Reviewing a nanobody designed against Group-specific protein

The starting design was a 118-residue nanobody (VHH) that sat against the C-terminal half of its target, Group-specific protein, using CDR2, CDR3 and part of its framework.

Target sequence: MIPAQVQVSIDEKAVQKFIEGELEKQINQQLLLVDINKLSELTCMSVRYLEEEILRDPRIRVHERKKNRKRWWLAQPTFKAIEEIVSEW

Starting design: QVQLQESGGGLVQPGGSLRLSCAASGSLANASSTGWYRQVPGKERELVATISKRGSTNFADSARGRFTISRGNAKNTVYLQMNNLKPEDTAVYYCWSYYRGRGYSTTWGQGTQVTVSS

Here is the predicted structure of the unmutated complex.
Amino acid sequence: MIPAQVQVSIDEKAVQKFIEGELEKQINQQLLLVDINKLSELTCMSVRYLEEEILRDPRIRVHERKKNRKRWWLAQPTFKAIEEIVSEW
Amino acid sequence: QVQLQESGGGLVQPGGSLRLSCAASGSLANASSTGWYRQVPGKERELVATISKRGSTNFADSARGRFTISRGNAKNTVYLQMNNLKPEDTAVYYCWSYYRGRGYSTTWGQGTQVTVSS
Repeated sequence: MIPAQVQVSIDEKAVQKFIEGELEKQINQQLLLVDINKLSELTCMSVRYLEEEILRDPRIRVHERKKNRKRWWLAQPTFKAIEEIVSEW
Repeated sequence: QVQLQESGGGLVQPGGSLRLSCAASGSLANASSTGWYRQVPGKERELVATISKRGSTNFADSARGRFTISRGNAKNTVYLQMNNLKPEDTAVYYCWSYYRGRGYSTTWGQGTQVTVSS
């Protein structure tokens, strides 16, 4: 039996999704501050889950900043701390 | 329940150093993180430093670059090395441990006084 011809095809939609993912990653790495809604968006966690399970952790609280009754977190160290918390699951 | 006891506080001159110790009555191996708060009477507590189960550390801006946190070999002791101390570092220092899970929990020590003055 003759070996089947190997044909490599590029899934253009898969390539586009990869490029879009890399661009979004670059934009998010430039963030200085995040609020609860941005954290919910970036983590795919609900605001309630974040409040109850993530934001109470002192590793996150050390990065919290308050201004005019609104809560913010330093973006990059908070992302790193969340990664650590999730890695312990 | 694990109990925590701080030690190593005292009076020191500006620019000096102190090493605080936190001794646990049992293992801290199951704590998600441990660390230190400080409180000046009449003010809110300030989270100073954390160390995770895997040894990763975080610091408040006021402590970064001057303080380090480490864990003892037996994992029932945590240390806070404080260098280049300033009068604004004067406070009662409390160690704590944080356990994630059902309802989360934080356990606090009794506190040790640090006073920085000439």

Residues are numbered sequentially along each chain, not by an antibody scheme. All structures and effects on binding described here were computed, not measured.

The binder's framework L47 lay against target R61 and V62, and its D61 formed a salt bridge with target R65. In CDR2, T50 rested on target P58 and R59, while S56 hydrogen-bonded to target E84. In CDR3, W96 covered target P58, Y98 lay along target R56, D57 and P58, and Y104 leaned on and hydrogen-bonded to target R56. Binder R100 formed salt bridges with target D57 and E88, close to the like-charged R59. Every mutation below was made in the binder, on the best design so far.

For binding to the target, Y104G in CDR3 was predicted to be inconsequential. The tyrosine's packing and hydrogen bond with target R56 disappeared, and the glycine only grazed target E52 and R56. However, the backbone of binder G103 picked up a hydrogen bond to that arginine, which may have compensated. The starting design was retained.

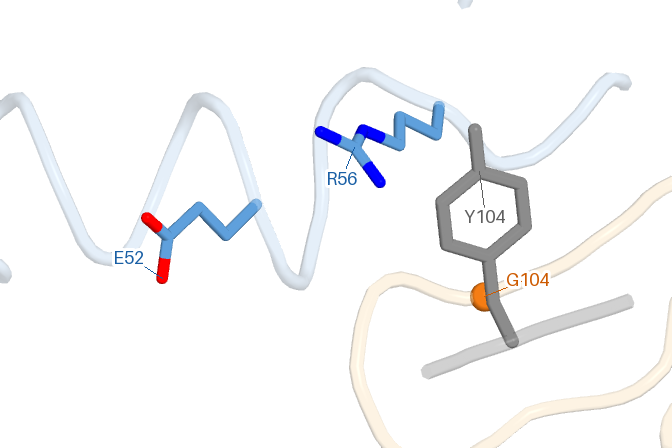
Y104G beside target E52 and R56, with the old side chain in gray, the new one in orange and target residues in blue. In every panel, a dashed line is a polar contact in that particular model; the text follows the consensus of the predictions, so the two can differ.

Checked in silico, W96I in CDR3 looked like a downgrade. The tryptophan had rested on target P58, and with isoleucine the binder could not be placed reliably. Proline rings sit well against aromatic faces, and a branched aliphatic side chain probably made a poor substitute. W96 stayed.

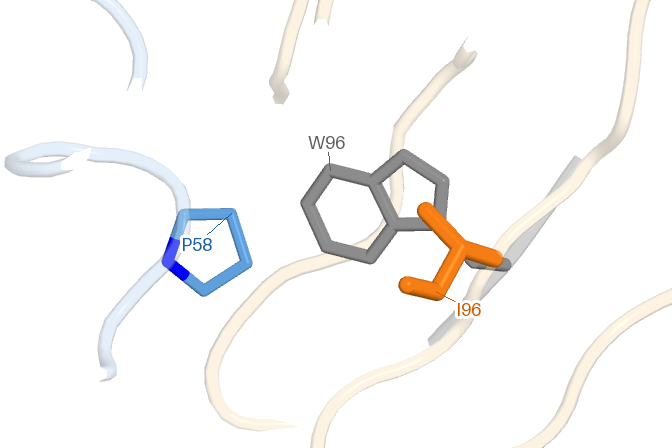
W96I beside target P58.

Next, N58G in CDR2 was examined, and predicted binding was enhanced by it. The asparagine had only brushed target R59, V62 and H63, and the glycine only brushed V62, but the binder shifted. Its T50 gained packing on target V62, and its R100 no longer lay close to target R59. Binder Y104 traded packing on target R56 for packing on P58 and a hydrogen bond to R61. Removing the side chain seemed to let the surrounding residues settle better. This became the best design so far.

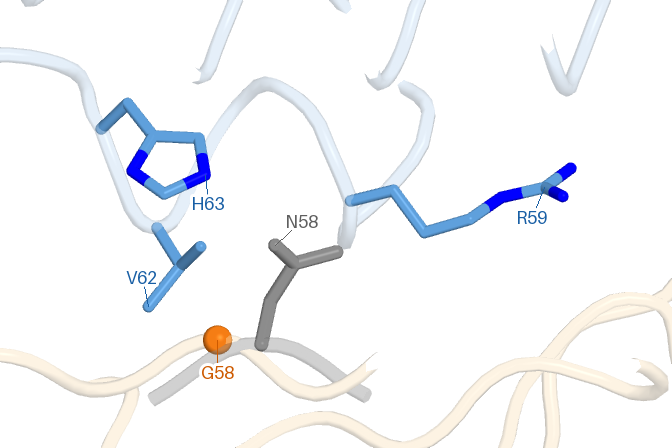
N58G near target R59, V62 and H63.

Y98N in CDR3 left the modelled complex about as stable as before. The tyrosine had lain against target D57 and P58, whereas asparagine kept only P58. Binder D61 gained packing on target R65, and binder Y104 lost its hydrogen bond to target R61. A full ring was apparently unnecessary here, but the mutation was not adopted.

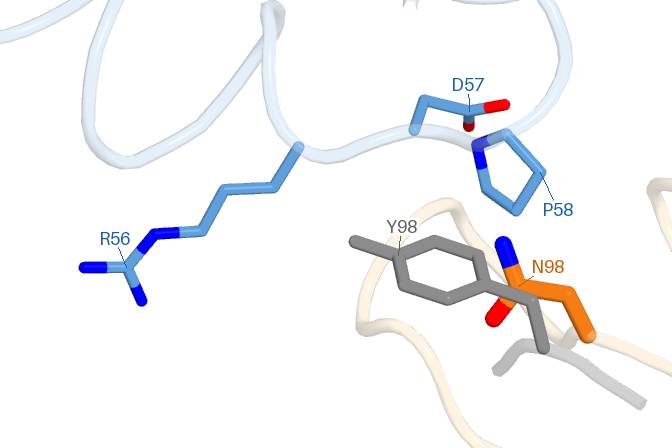
Y98N with target R56, D57 and P58.

For binding, Y104F was predicted to make little difference. Phenylalanine kept the contact with target P58 but lacked the hydroxyl that had bonded to target R61. Together with the earlier glycine mutant, this suggested that position 104 contributed little. Tyrosine remained.

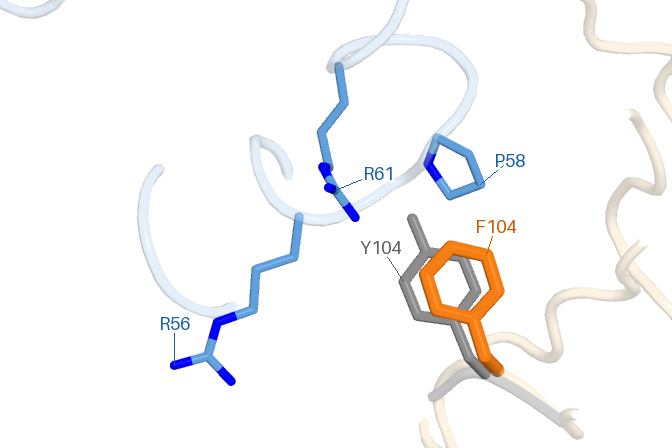
Y104F with target R56, P58 and R61.

In silico, F59R in CDR2 came out as a downgrade. The phenylalanine had made only slight contact with target V62, yet the arginine mutant had no dependable binding pose. That small contact did not explain the loss. Added positive charge near an arginine-rich stretch of the target, or disturbed packing within the nanobody, may have been responsible. F59 was kept.

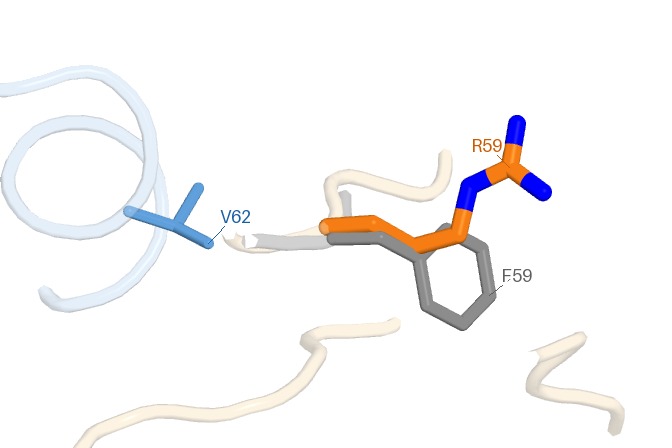
F59R near target V62.

S56N in CDR2 and R100Y in CDR3 were examined together, and predicted binding was enhanced. In the best design so far, S56 only skimmed target E84, and R100 only skimmed target E88 and W89. The longer asparagine packed against and hydrogen-bonded to both target K80 and E84, as suits an amide that can donate and accept. The tyrosine lay on target I85 and W89 and hydrogen-bonded to W89. Binder S32 also gained a hydrogen bond to target E88, while binder S52 and D61 gained packing on target R59 and R65, respectively. This mutant alone could not apportion the credit, and both mutations were carried forward.

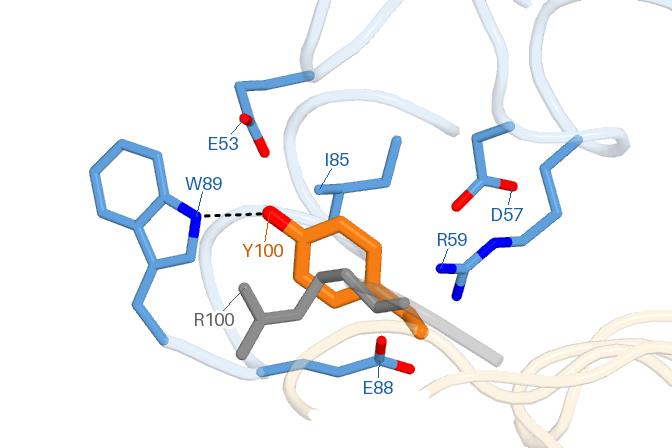
R100Y, made together with S56N, among target E53, D57, R59, I85, E88 and W89.

The computed outcome of S52N in CDR2 was a strongly destabilized complex. The serine had packed on target R59 and hydrogen-bonded to target E84, and with asparagine no credible pose emerged. A small hydroxyl side chain probably fitted between those residues where a larger amide could not. Serine was retained.

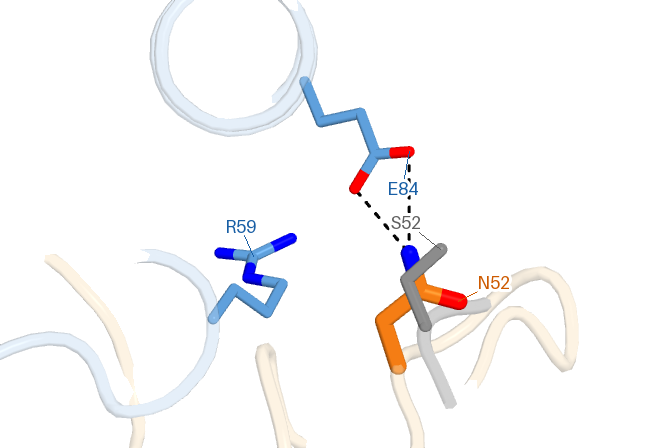
S52N beside target R59 and E84.

For binding to the target, the reversion G58N was predicted to be very harmful. Glycine had hardly met target V62 and H63, but restoring asparagine left the placement of the binder uncertain. The starting design had accommodated this residue, so the interface formed since then may have left less room for it. Glycine stayed.

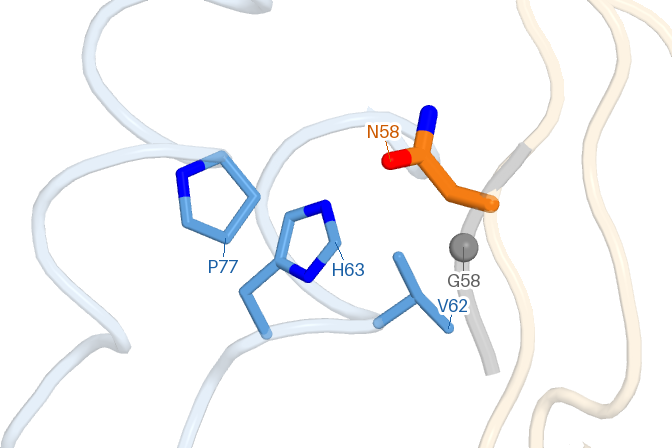
G58N near target V62, H63 and P77.

Checked in silico, the reversion Y100R looked like a wash. Arginine gave up the contacts with target W89, kept packing on I85, and reached target E53 with a salt bridge and a hydrogen bond to its backbone. Binder S52 lost its packing on target R59, and binder N56 lost its hydrogen bond to target E84. Since the design held up without the tyrosine, S56N probably supplied much of the earlier joint gain. Y100 nevertheless remained in the best design so far.

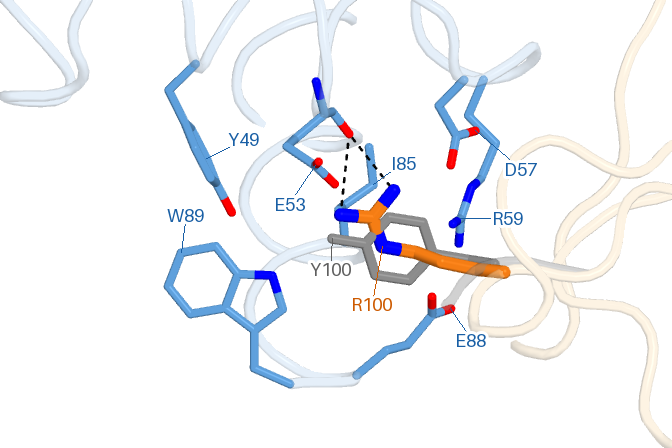
Y100R among target Y49, E53, D57, R59, I85, E88 and W89.

Here G58T and Y100F were examined together, and predicted binding was greatly diminished. Threonine added a branched side chain near target V62 and H63, while phenylalanine removed the hydroxyl from a residue that had packed on target I85 and W89 and hydrogen-bonded to W89. The mutant could not be positioned with confidence. Earlier results made position 58 the likelier cause, although this pair did not separate the two. Neither was kept.

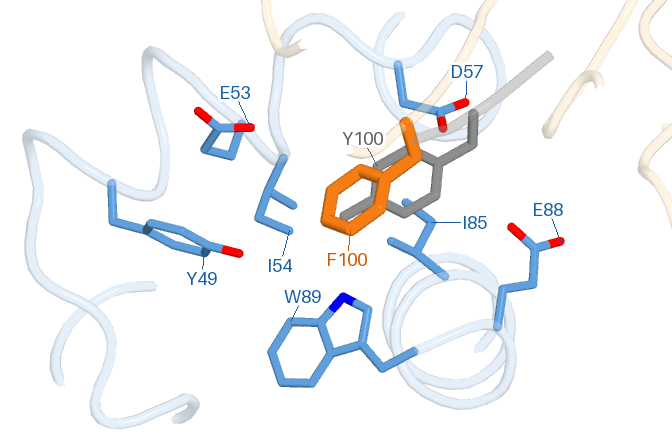
Y100F, made together with G58T, among target Y49, E53, I54, D57, I85, E88 and W89.

T50V in CDR2 stabilized the modelled complex. Threonine had packed on target P58 and V62, and valine kept both while adding R59. The two side chains have nearly the same shape, but valine has a methyl in place of the hydroxyl. That probably suited a surface formed by proline, valine and the aliphatic part of an arginine. The mutant became the best design so far.

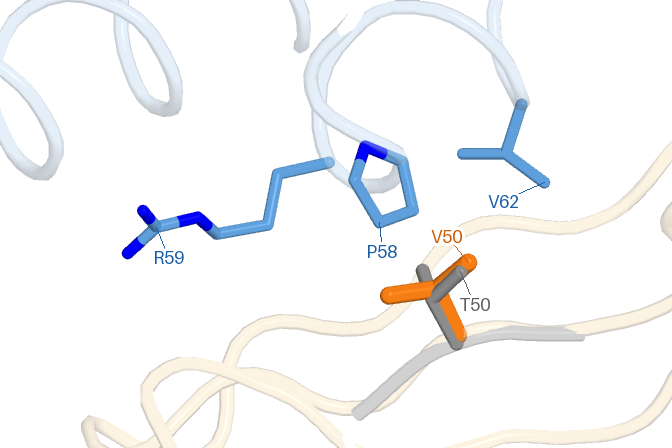
T50V against target P58, R59 and V62.

For binding, S33N in CDR1 was predicted to be harmful. Serine had rested on target R59, and asparagine added packing on target P58 and a hydrogen bond to D57. Elsewhere, though, binder N56 lost packing on target K80, binder Y100 lost packing on target E88, and the backbone of binder F59 lost a hydrogen bond to target R65. The larger residue seemed to gain local contacts at the expense of the wider fit, and it was dropped.

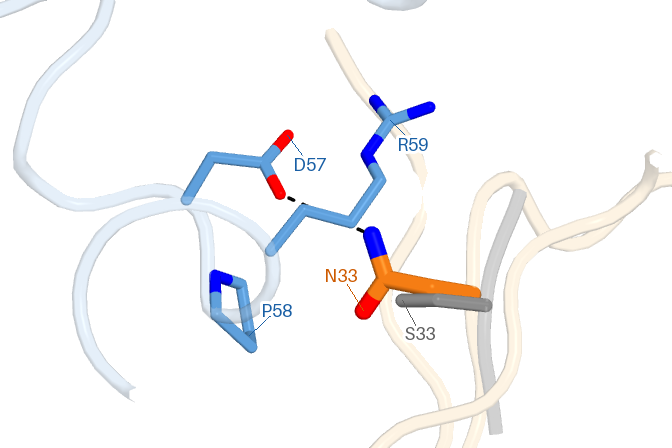
S33N beside target D57, P58 and R59.

When checked in silico, R54L in CDR2 looked about even. Leucine preserved the arginine's packing on target E84 but lost its hydrogen bond to target S87. Neither that bond nor the positive charge appeared to matter much. Arginine stayed in place.

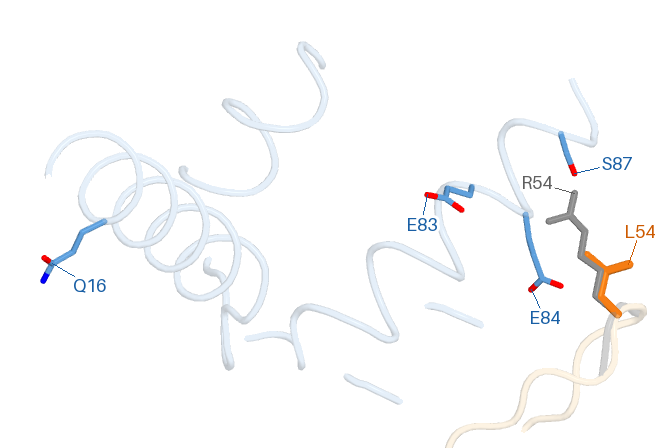
R54L with target Q16, E83, E84 and S87.

R54M and N56D, both in CDR2, were examined next, and predicted binding fell sharply. Methionine packed on target E84 and made a backbone hydrogen bond to it, but lost the bond to S87. Aspartate kept the packing on target K80 and formed a salt bridge with it, but replaced the hydrogen bond to target E84 with a close approach of like charges. Because leucine had been tolerated at position 54, that repulsion was the more plausible cause, though N56D was not tested alone. Both mutations were discarded.

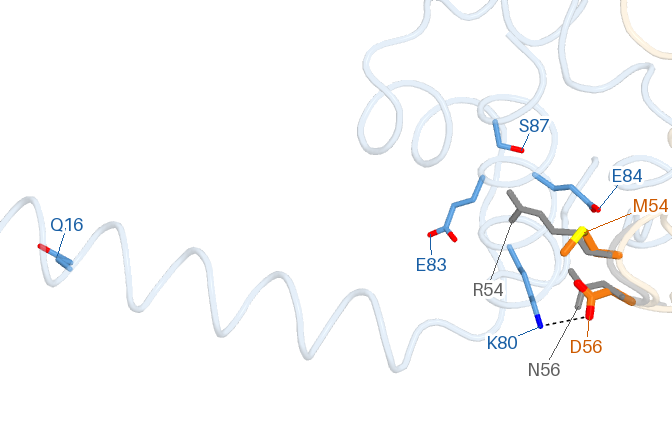
R54M and N56D with target Q16, K80, E83, E84 and S87.

The computed outcome of G58T on its own was a severely destabilized complex. Where glycine had lightly touched target V62 and H63, threonine again gave no trustworthy pose. This position probably needed either the space or the backbone freedom that glycine provides. G58T could thus account for the earlier loss when paired with Y100F, leaving the effect of that phenylalanine unknown. Glycine was kept.

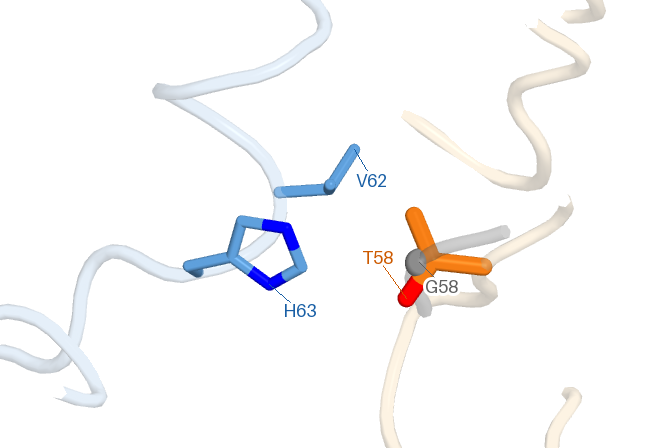
G58T near target V62 and H63.

For binding to the target, S33A was predicted to be beneficial. Alanine packed on target R59 just as serine had, so the contacts did not explain the gain. With the asparagine result, it suggested that the site preferred a small side chain and had no use for a hydroxyl. This became the best design so far.

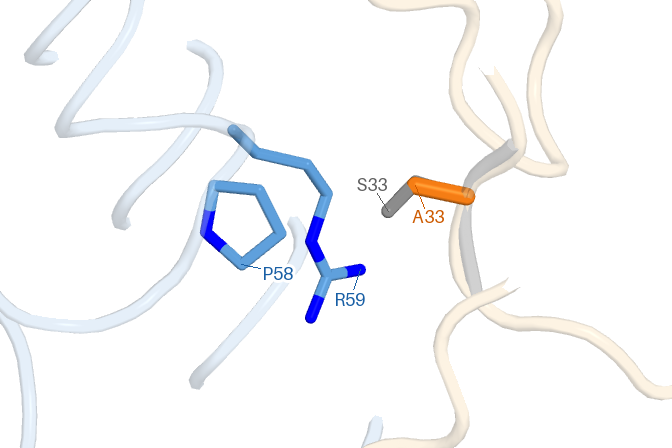
S33A beside target P58 and R59.

Checked in silico, W96F appeared to be a wash. Phenylalanine covered target P58 as tryptophan had, and binder Y104 gained a hydrogen bond to target E53. Set against the isoleucine mutant, this suggested that an aromatic face mattered more than ring size. Tryptophan was retained.

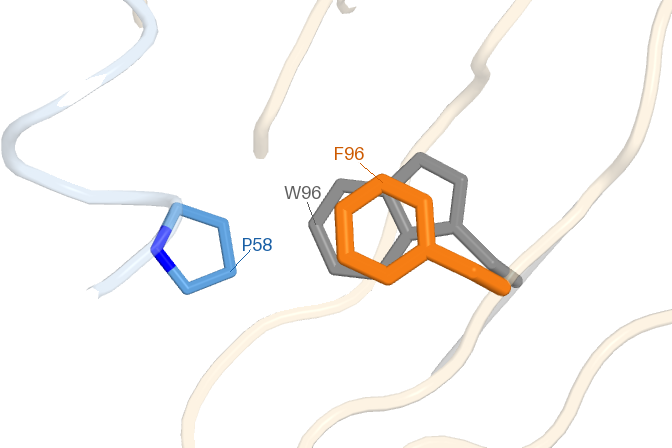
W96F beside target P58.

The best design overall carried S33A, T50V, S56N, N58G and R100Y. It was predicted to bind far better than the starting design, and its interface was modelled with confidence.

Final design: QVQLQESGGGLVQPGGSLRLSCAASGSLANASATGWYRQVPGKERELVAVISKRGNTGFADSARGRFTISRGNAKNTVYLQMNNLKPEDTAVYYCWSYYYGRGYSTTWGQGTQVTVSS

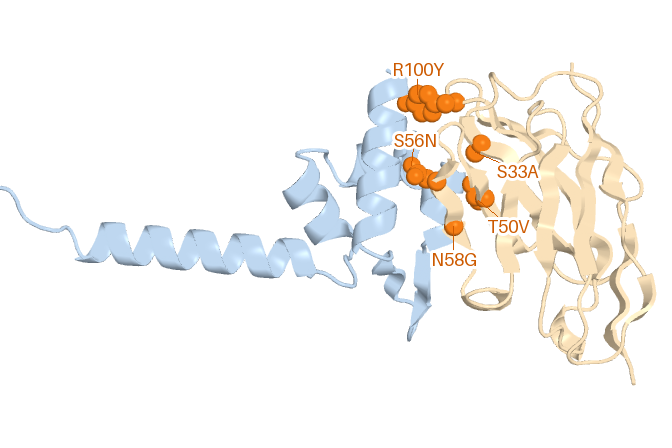
The whole final complex, with the target in pale blue, the binder in pale orange and the side chains that differ from the start as orange spheres.

Overall, the predictions favored close, largely nonpolar packing on the target's helical P58, R59, R61 and V62. This came from binder L47, valine at 50, alanine at 33 and an aromatic ring at 96, with Y98 alongside on target D57 and P58. Against the target's C-terminal helix, they favored neutral hydrogen-bonding residues: serine at 52 for target E84 and asparagine at 56 beside target K80 and E84. Binder S32 also bonded to target E88, and Y100 covered target I85, E88 and W89, although arginine served about as well at 100. Target R65 was held by binder D61 and the backbone of F59, despite the like-charged binder R64 nearby. Binder positions 54, 98 and 104 tolerated the single substitutions tried.

The predictions also favored glycine at binder position 58, where asparagine and threonine were very costly in the later designs. They argued against enlarging positions 33 or 52 to asparagine, replacing the ring at 96 with isoleucine, putting arginine at 59 and, less certainly, placing an acidic residue at 56 next to target E84.